# Reshaping a minibinder against an OmpH family protein

The target was an OmpH family outer membrane protein from Flavobacteriaceae, possibly a single domain of it.

Target sequence: MKNIILVMALVFSTTLFGQDPILQKDAPQLQKKAFDITEKYNAQLALDGKQVILFEKKVEEFLIRREKIEKELKGRDKLNALFNLQTQETLEMNNILTRPQLDLYKQIKQEIQPLATVDN

The binder was a helical miniprotein of 88 residues.

Starting sequence: SILDRVAKDEADKKWLKIYIKSLAGMYAQEDLDDLSKKEIKDLLYDFLMAEADEIADGKQRKRIKKIIKDNRDELMEAIYQIIEELRQ

Structure prediction before any mutation:
């Protein structure tokens, strides 16, 4: 199950990037969220122009993967999948960020992208 | 609070507060009918320790892991109670 989710997310991300960027109603909503999240990170990471583009796209990919997990899984399977997704996001950011940026990303990620939103 | 007692460093307390809150929220949103209280608390511990292993600063990582390990029973019980409150 975990491997299938990761593979599907990668394929989905590639397809979204290359095929239907404008007419996907859900994609504009997630693009906006990815932009807002990226601005919060950039305030602390000092991303260069190329990094900002790549980072924002990667955040959008993870939001799409998260939405799929939320729709398709329940209970323990969902909890495990969300944990693995966050771990994978951190690993994939290594390809975009310098080591100092990645270290800071790890320090602030739960403040900016918490695992769950709760009202307590 | 327990965090004030177990963590003297403000950054450590902040880390624990953020991760405990997120973990409790994730568990509270799911139907876990097939898991006992003990099984849930074991999963919570494993998750929190795995997240602590990812802390970049080696000194903080060591401190956080020690806090979680040394206070396991009390911390996991506190998280479990937060989960139950959120589920109500």
């Amino acid at each position: 199950m975990k491997n299938i989710i990761l593979v599907m997310a990668l394929v989905f991300s590639t397809t979204l990037f290359g095929q239907d960027p404008i007419l996907q109603k859900d994609a504009p909503q997630l693009q906006k969220k990815a932009f807002d999240i990226t601005e919060k990170y950039n305030a602390q990471l000092a991303l260069d122009g190329k990094q900002v583009i790549l980072f924002e796209k990667k955040v959008e990919e993870f939001l799409i993967r998260r939405e799929k997990i939320e729709k398709e899984l329940k209970g323990r399977d969902k909890l495990n999948a969300l944990f693995n997704l966050q771990t994978q996001e951190t690993l994939e950011m290594n390809n975009i960020l310098t080591r100092p940026q990645l270290d800071l990303y790890k320090q602030i990620k739960q403040e900016i992208q918490p695992l769950a939103t709760v009202d307590n | 609070s327990i965090l004030d007692r177990v963590a003297k460093d403000e950054a450590d307390k902040k880390w624990l507060k953020i991760y405990i809150k997120s973990l409790a929220g994730m568990y509270a949103q799911e139907d876990l009918d097939d898991l006992s209280k003990k099984e849930i608390k074991d999963l919570l511990y494993d998750f929190l320790m795995a997240e602590a292993d990812e802390i970049a600063d080696g000194k903080q990582r060591k401190r956080i892991k020690k806090i979680i390990k040394d206070n396991r029973d009390e911390l996991m019980e506190a998280i479990y109670q937060i989960i139950e409150e959120l589920r109500q």

The site took in target helices from Arg76 to Thr90 and from Asp103 to Glu111, together with loop residues Met1, Gly75 and Pro114 to Thr117. Every structure and binding verdict here came from computation, with nothing measured by experiment.

## Trial 1: tyrosine 19 to arginine, leucine 43 to isoleucine

These substitutions lay in binder helices 2 and 3. The starting design could not be placed reliably on the target, so its residues had no assignable partners. The pair was predicted to be harmless, with no gain, and the start remained the working design. The variant did settle into a pose, with binder Arg19 against target Gln110, while Ile43 found no lasting partner.

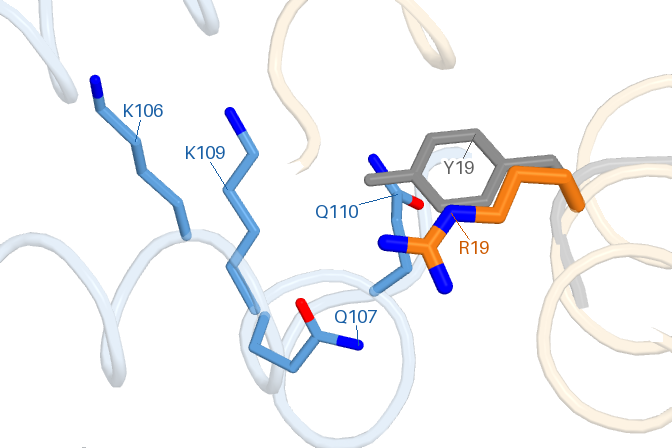
Tyrosine 19 to arginine near target Lys106, Gln107, Lys109 and Gln110, with the old side chain gray, the new one orange and target residues blue. Each close-up shows one of several predicted models, with close polar atoms joined by dashes; the text follows the consensus of the predictions, so the two can differ.

## Trial 2: glutamate 30 to leucine

Binder Glu30 sat in the loop after helix 2. Predicted affinity fell when leucine replaced it, and the substitution was dropped. No dependable pose emerged to explain the loss.

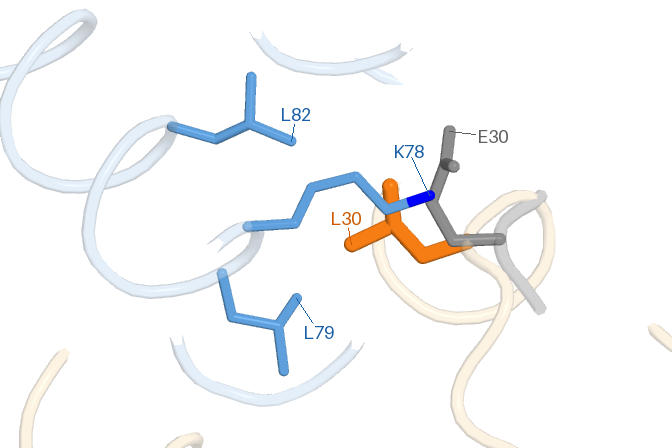
Glutamate 30 to leucine near target Lys78, Leu79 and Leu82, with the old binder laid onto the new pose.

## Trial 3: tyrosine 19 to threonine

Here the aromatic ring at binder position 19 gave way to a small polar side chain. Predicted affinity held level, and tyrosine stayed. The binder's placement remained uncertain.

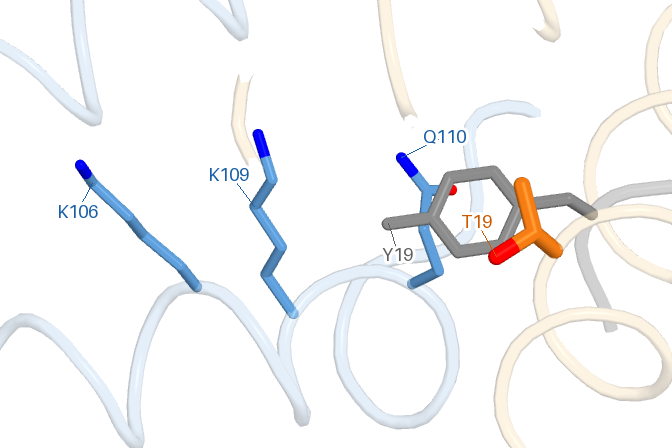
Tyrosine 19 to threonine near target Lys106, Lys109 and Gln110.

## Trial 4: isoleucine 18 to threonine, methionine 26 to phenylalanine, leucine 35 to tryptophan

Two substitutions lay in binder helix 2 and the third in the following loop. The combination was predicted to be harmful and was discarded. With three changes and no trustworthy pose, none could be singled out.

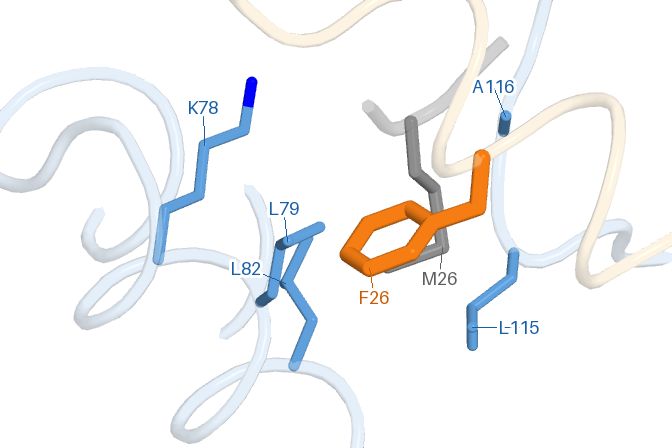
Methionine 26 to phenylalanine near target Lys78, Leu79, Leu82 and Leu115.

## Trial 5: tyrosine 19 to asparagine, methionine 26 to phenylalanine

Binder helix 2 lost one aromatic ring and gained another two turns along. The exchange was predicted to be harmless but brought no advantage, so it was not kept. Again the binder had no settled position.

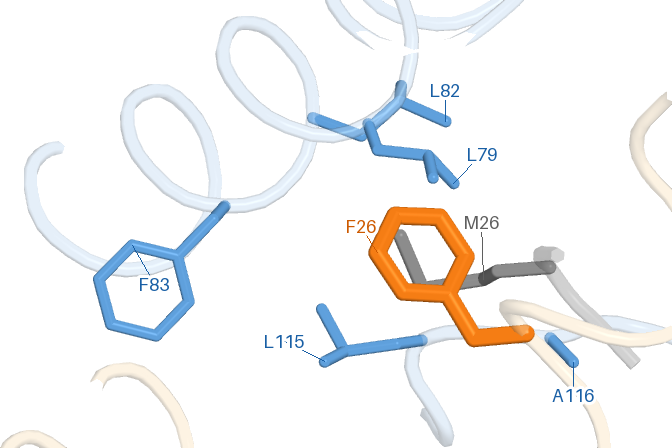
Methionine 26 to phenylalanine near target Leu79, Leu82, Phe83 and Leu115.

## Trial 6: methionine 26 to phenylalanine, leucine 35 to tryptophan

This repeated trial 4 with binder Ile18 left intact. Predicted affinity fell again, and the pair was set aside. There were no reliable contacts to interpret, but the loss evidently did not require threonine at position 18.

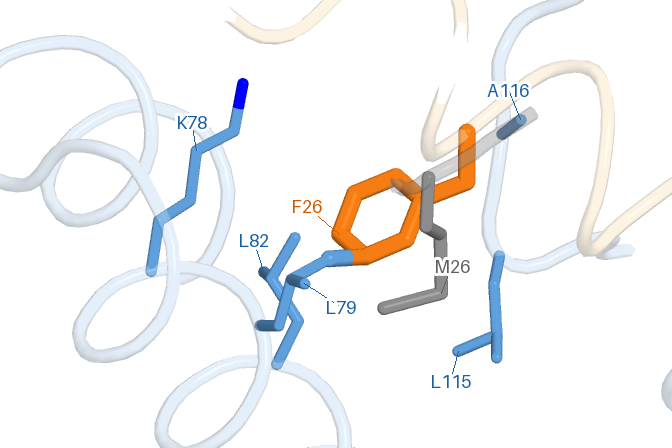
Methionine 26 to phenylalanine beside target Lys78, Leu79, Leu82, Leu115 and Ala116.

## Trial 7: serine 22 to isoleucine, methionine 26 to phenylalanine

Binder Ser22 and Met26 lay a turn apart on helix 2, and both became bulkier. This was predicted to be harmful, leaving the start as the working design. The pose was too uncertain to show why.

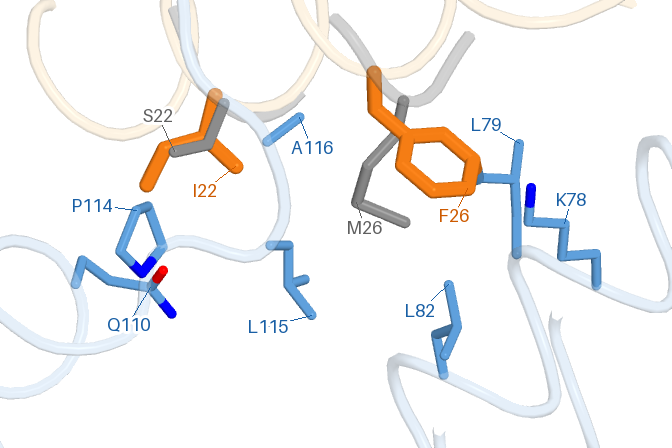
Serine 22 to isoleucine and methionine 26 to phenylalanine near target Leu79, Gln110, Pro114 and Leu115.

## Trial 8: isoleucine 18 to asparagine, leucine 32 to threonine

Two hydrophobic binder residues, in helix 2 and the next loop, became polar. Predicted affinity scarcely moved, and neither substitution was retained. The complex was still poorly defined.

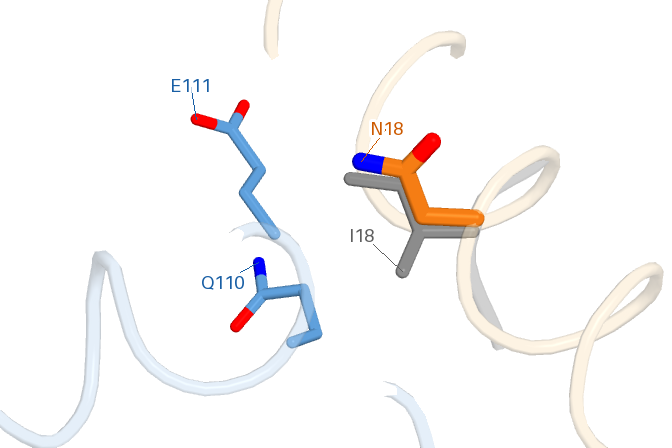
Isoleucine 18 to asparagine near target Gln110 and Glu111.

## Trial 9: tyrosine 19 to arginine, leucine 35 to tryptophan, glutamate 51 to glutamine

These residues, none with an assignable partner, belonged to binder helix 2, the following loop and helix 3. Predicted affinity rose, and all three substitutions entered the working design.

The binder now had a defined pose. Its Arg19 hydrogen-bonded to the backbone of target Gln107 and lay against Gln110. Binder Trp35 covered target Gly75, Arg76 and Leu79, whereas binder Gln51 only grazed target Gln86 and Gln110. A long hydrogen-bond donor and a broad ring plausibly anchored separate parts of the site, although each had appeared in earlier combinations without a gain.

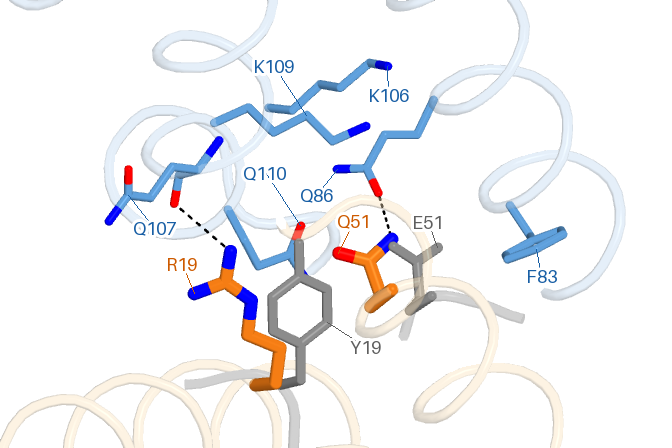
Tyrosine 19 to arginine and glutamate 51 to glutamine near target Phe83, Gln86, Gln107 and Gln110.

## Trial 10: glutamine 29 to aspartate

Binder Gln29, at the end of helix 2, brushed target Lys78, Ala116 and Thr117. Aspartate was predicted to be harmless, without earning a place in the working design. It made no persistent contact, while binder Phe47 picked up target Leu79. The glutamine's light contacts probably counted for little.

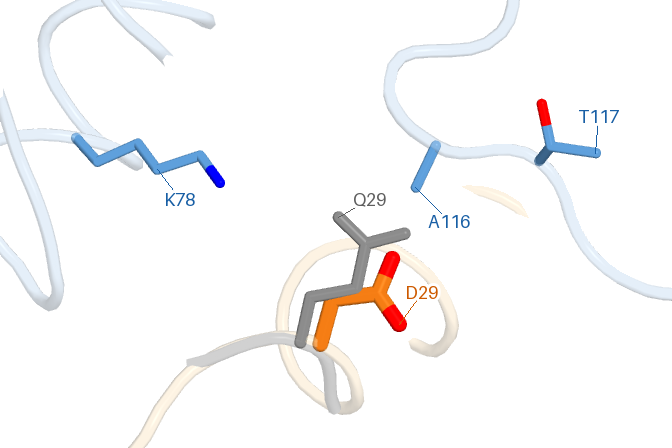
Glutamine 29 to aspartate near target Lys78, Ala116 and Thr117.

## Trial 11: lysine 14 to arginine, methionine 26 to isoleucine, alanine 56 to aspartate

In binder helix 2, Lys14 just reached target Glu111, and Met26 rested on target Leu79, Leu115 and Ala116. The binder's loop residue Ala56 lay against target Asp103. Predicted affinity fell steeply, and the set was rejected. The defined pose was lost too. A β-branched isoleucine may have fitted the hydrophobic patch poorly, or the new aspartate may have repelled Asp103; the trial could not separate these possibilities.

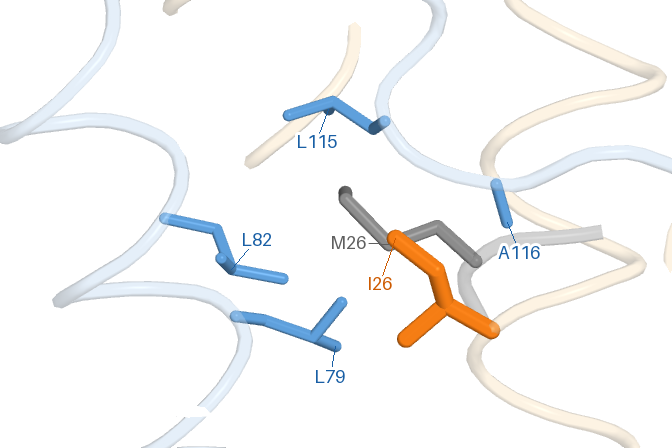
Methionine 26 to isoleucine near target Leu79, Leu82, Leu115 and Ala116.

## Trial 12: isoleucine 18 to methionine, methionine 26 to histidine

Binder Ile18 leaned on target Gln110 and Glu111, while Met26 occupied the same hydrophobic patch. Replacing both was predicted to be very harmful, so the working design stood. The variant could no longer be placed reliably. Polar histidine may have been ill suited to lie between leucines, though losing Ile18 could also have mattered.

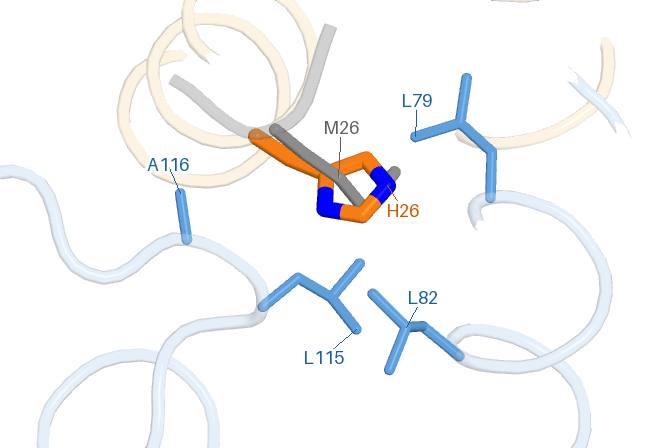
Methionine 26 to histidine near target Leu79, Leu82, Leu115 and Ala116.

## Trial 13: glutamine 51 to glutamate

This restored the original residue where binder Gln51 skimmed target Gln86 and Gln110. Predicted affinity was essentially unchanged, and glutamine stayed. The glutamate hydrogen-bonded to Gln110, perhaps only repaying the cost of partly burying a charge. The reversion suggested that the gain in trial 9 rested on Arg19 and Trp35.

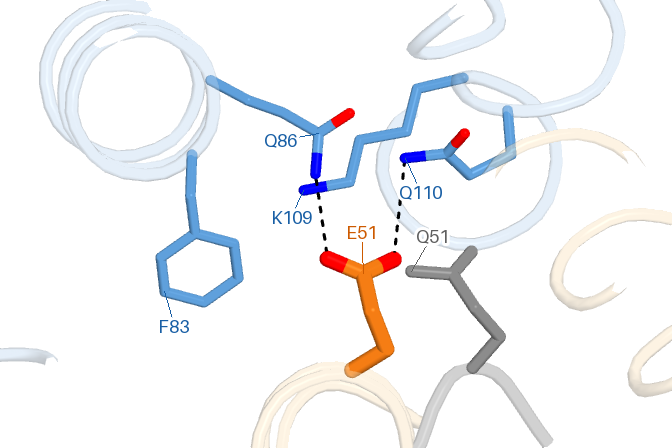
Glutamine 51 to glutamate near target Phe83, Gln86, Lys109 and Gln110.

## Trial 14: methionine 26 to phenylalanine, methionine 76 to alanine

Binder Met26 touched target Leu79, Leu115 and Ala116, whereas binder Met76, in helix 4, had no regular target partner. Predicted affinity rose sharply, and both substitutions were carried forward.

Binder Phe26 nestled against target Lys78, Leu79, Leu82 and Leu115, and Ala76 stayed out of steady contact. Nearby, binder Ser22, Gln29 and Leu43 gained contacts with target Pro114, Ala116 and Leu79, respectively, while binder Tyr27 and Glu30 left Leu79. The rigid ring probably filled the hydrophobic patch better, though an indirect effect of Ala76 could not be excluded. Phe26 had brought no gain in trials 4 to 7, so any benefit may have depended on Arg19 and Trp35 together holding the pose.

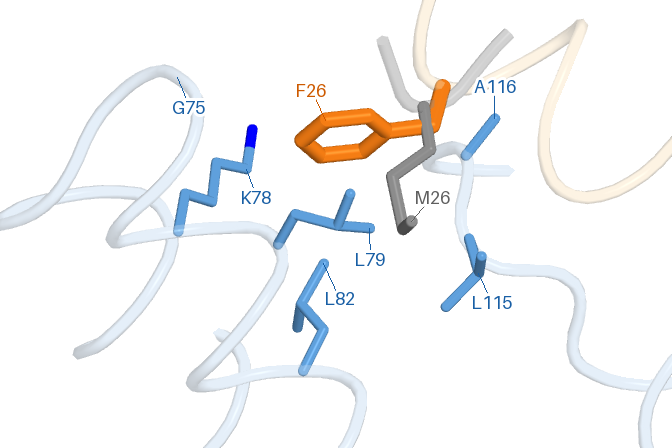
Methionine 26 to phenylalanine among target Gly75, Lys78, Leu79, Leu82, Leu115 and Ala116.

## Trial 15: leucine 43 to isoleucine

Binder Leu43, in helix 3, pressed against target Leu79 and Phe83. Its isomer was predicted to be helpful and joined the working design.

Ile43 kept both partners, and the backbone of binder Asp34 gained a hydrogen bond to target Arg76. Binder Gln29 released target Ala116, and binder Glu30 lost its hydrogen bond to the target Gly75 backbone and its salt bridge with Lys78. Moving the side chain's branch point may have reseated the binder, but the contacts alone did not explain the gain. The same substitution had accompanied no improvement in trial 1, again suggesting that context mattered.

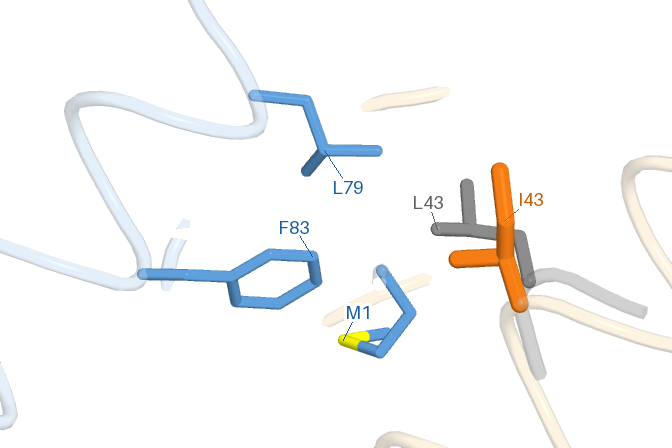
Leucine 43 to isoleucine near target Met1, Leu79 and Phe83.

## Trial 16: glutamate 39 to aspartate

Binder Glu39, in helix 3, formed a salt bridge with target Arg76. Shortening it was predicted to be harmless but no better, and glutamate was retained. Aspartate made the same bridge, so charge seemed to matter more here than reach.

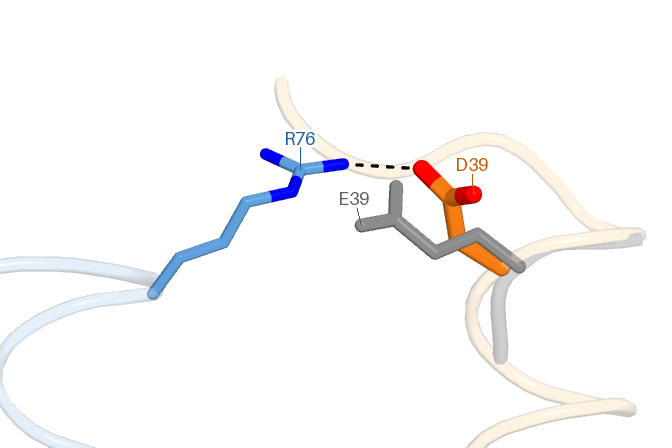
Glutamate 39 to aspartate beside target Arg76.

## The final design and what the target wanted

The best design came from trial 15, with predicted affinity far above the start and a confidently modelled interface. Its new residues were Arg19, Phe26, Trp35, Ile43, Gln51 and Ala76.

Final sequence: SILDRVAKDEADKKWLKIRIKSLAGFYAQEDLDDWSKKEIKDILYDFLMAQADEIADGKQRKRIKKIIKDNRDELAEAIYQIIEELRQ

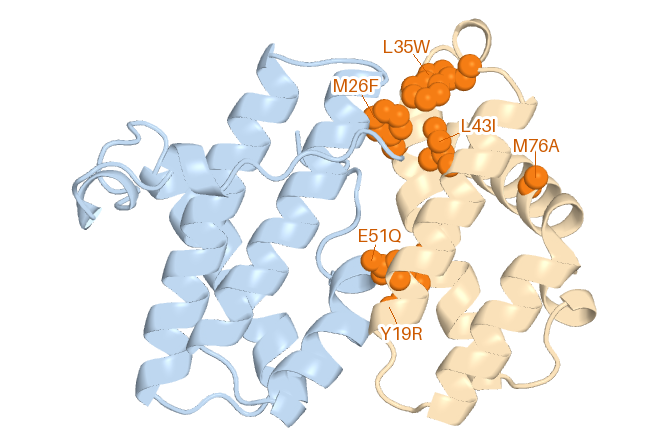
The final complex, with the target pale blue, the binder pale orange and side chains that differ from the start as orange spheres.

The predictions favored a hydrophobic cluster around target Leu79: phenylalanine at binder position 26, a broad aromatic at 35, and isoleucine at 43, which also met target Phe83. Binder Leu23 and Phe47, never varied, extended this surface to target Leu115.

On the polar side, they favored arginine at binder position 19, reaching the backbone of target Gln107, in combination with Trp35. Binder Ile18 and Ser22 met target Gln110, and binder Trp15 hydrogen-bonded to Gln107. Acidic residues at binder positions 39 and 54 paired with target Arg76 and Lys109, with either acid serving at 39. Positions 29 and 51 tolerated the acids tried.

The predictions disfavored leucine at binder position 30 in the starting design. They also argued for avoiding isoleucine or histidine at 26, isoleucine at 22, and an acid at 56 facing target Asp103, although these were tested only alongside other substitutions. Added hydrophobic bulk was favored only in designs that also carried Arg19.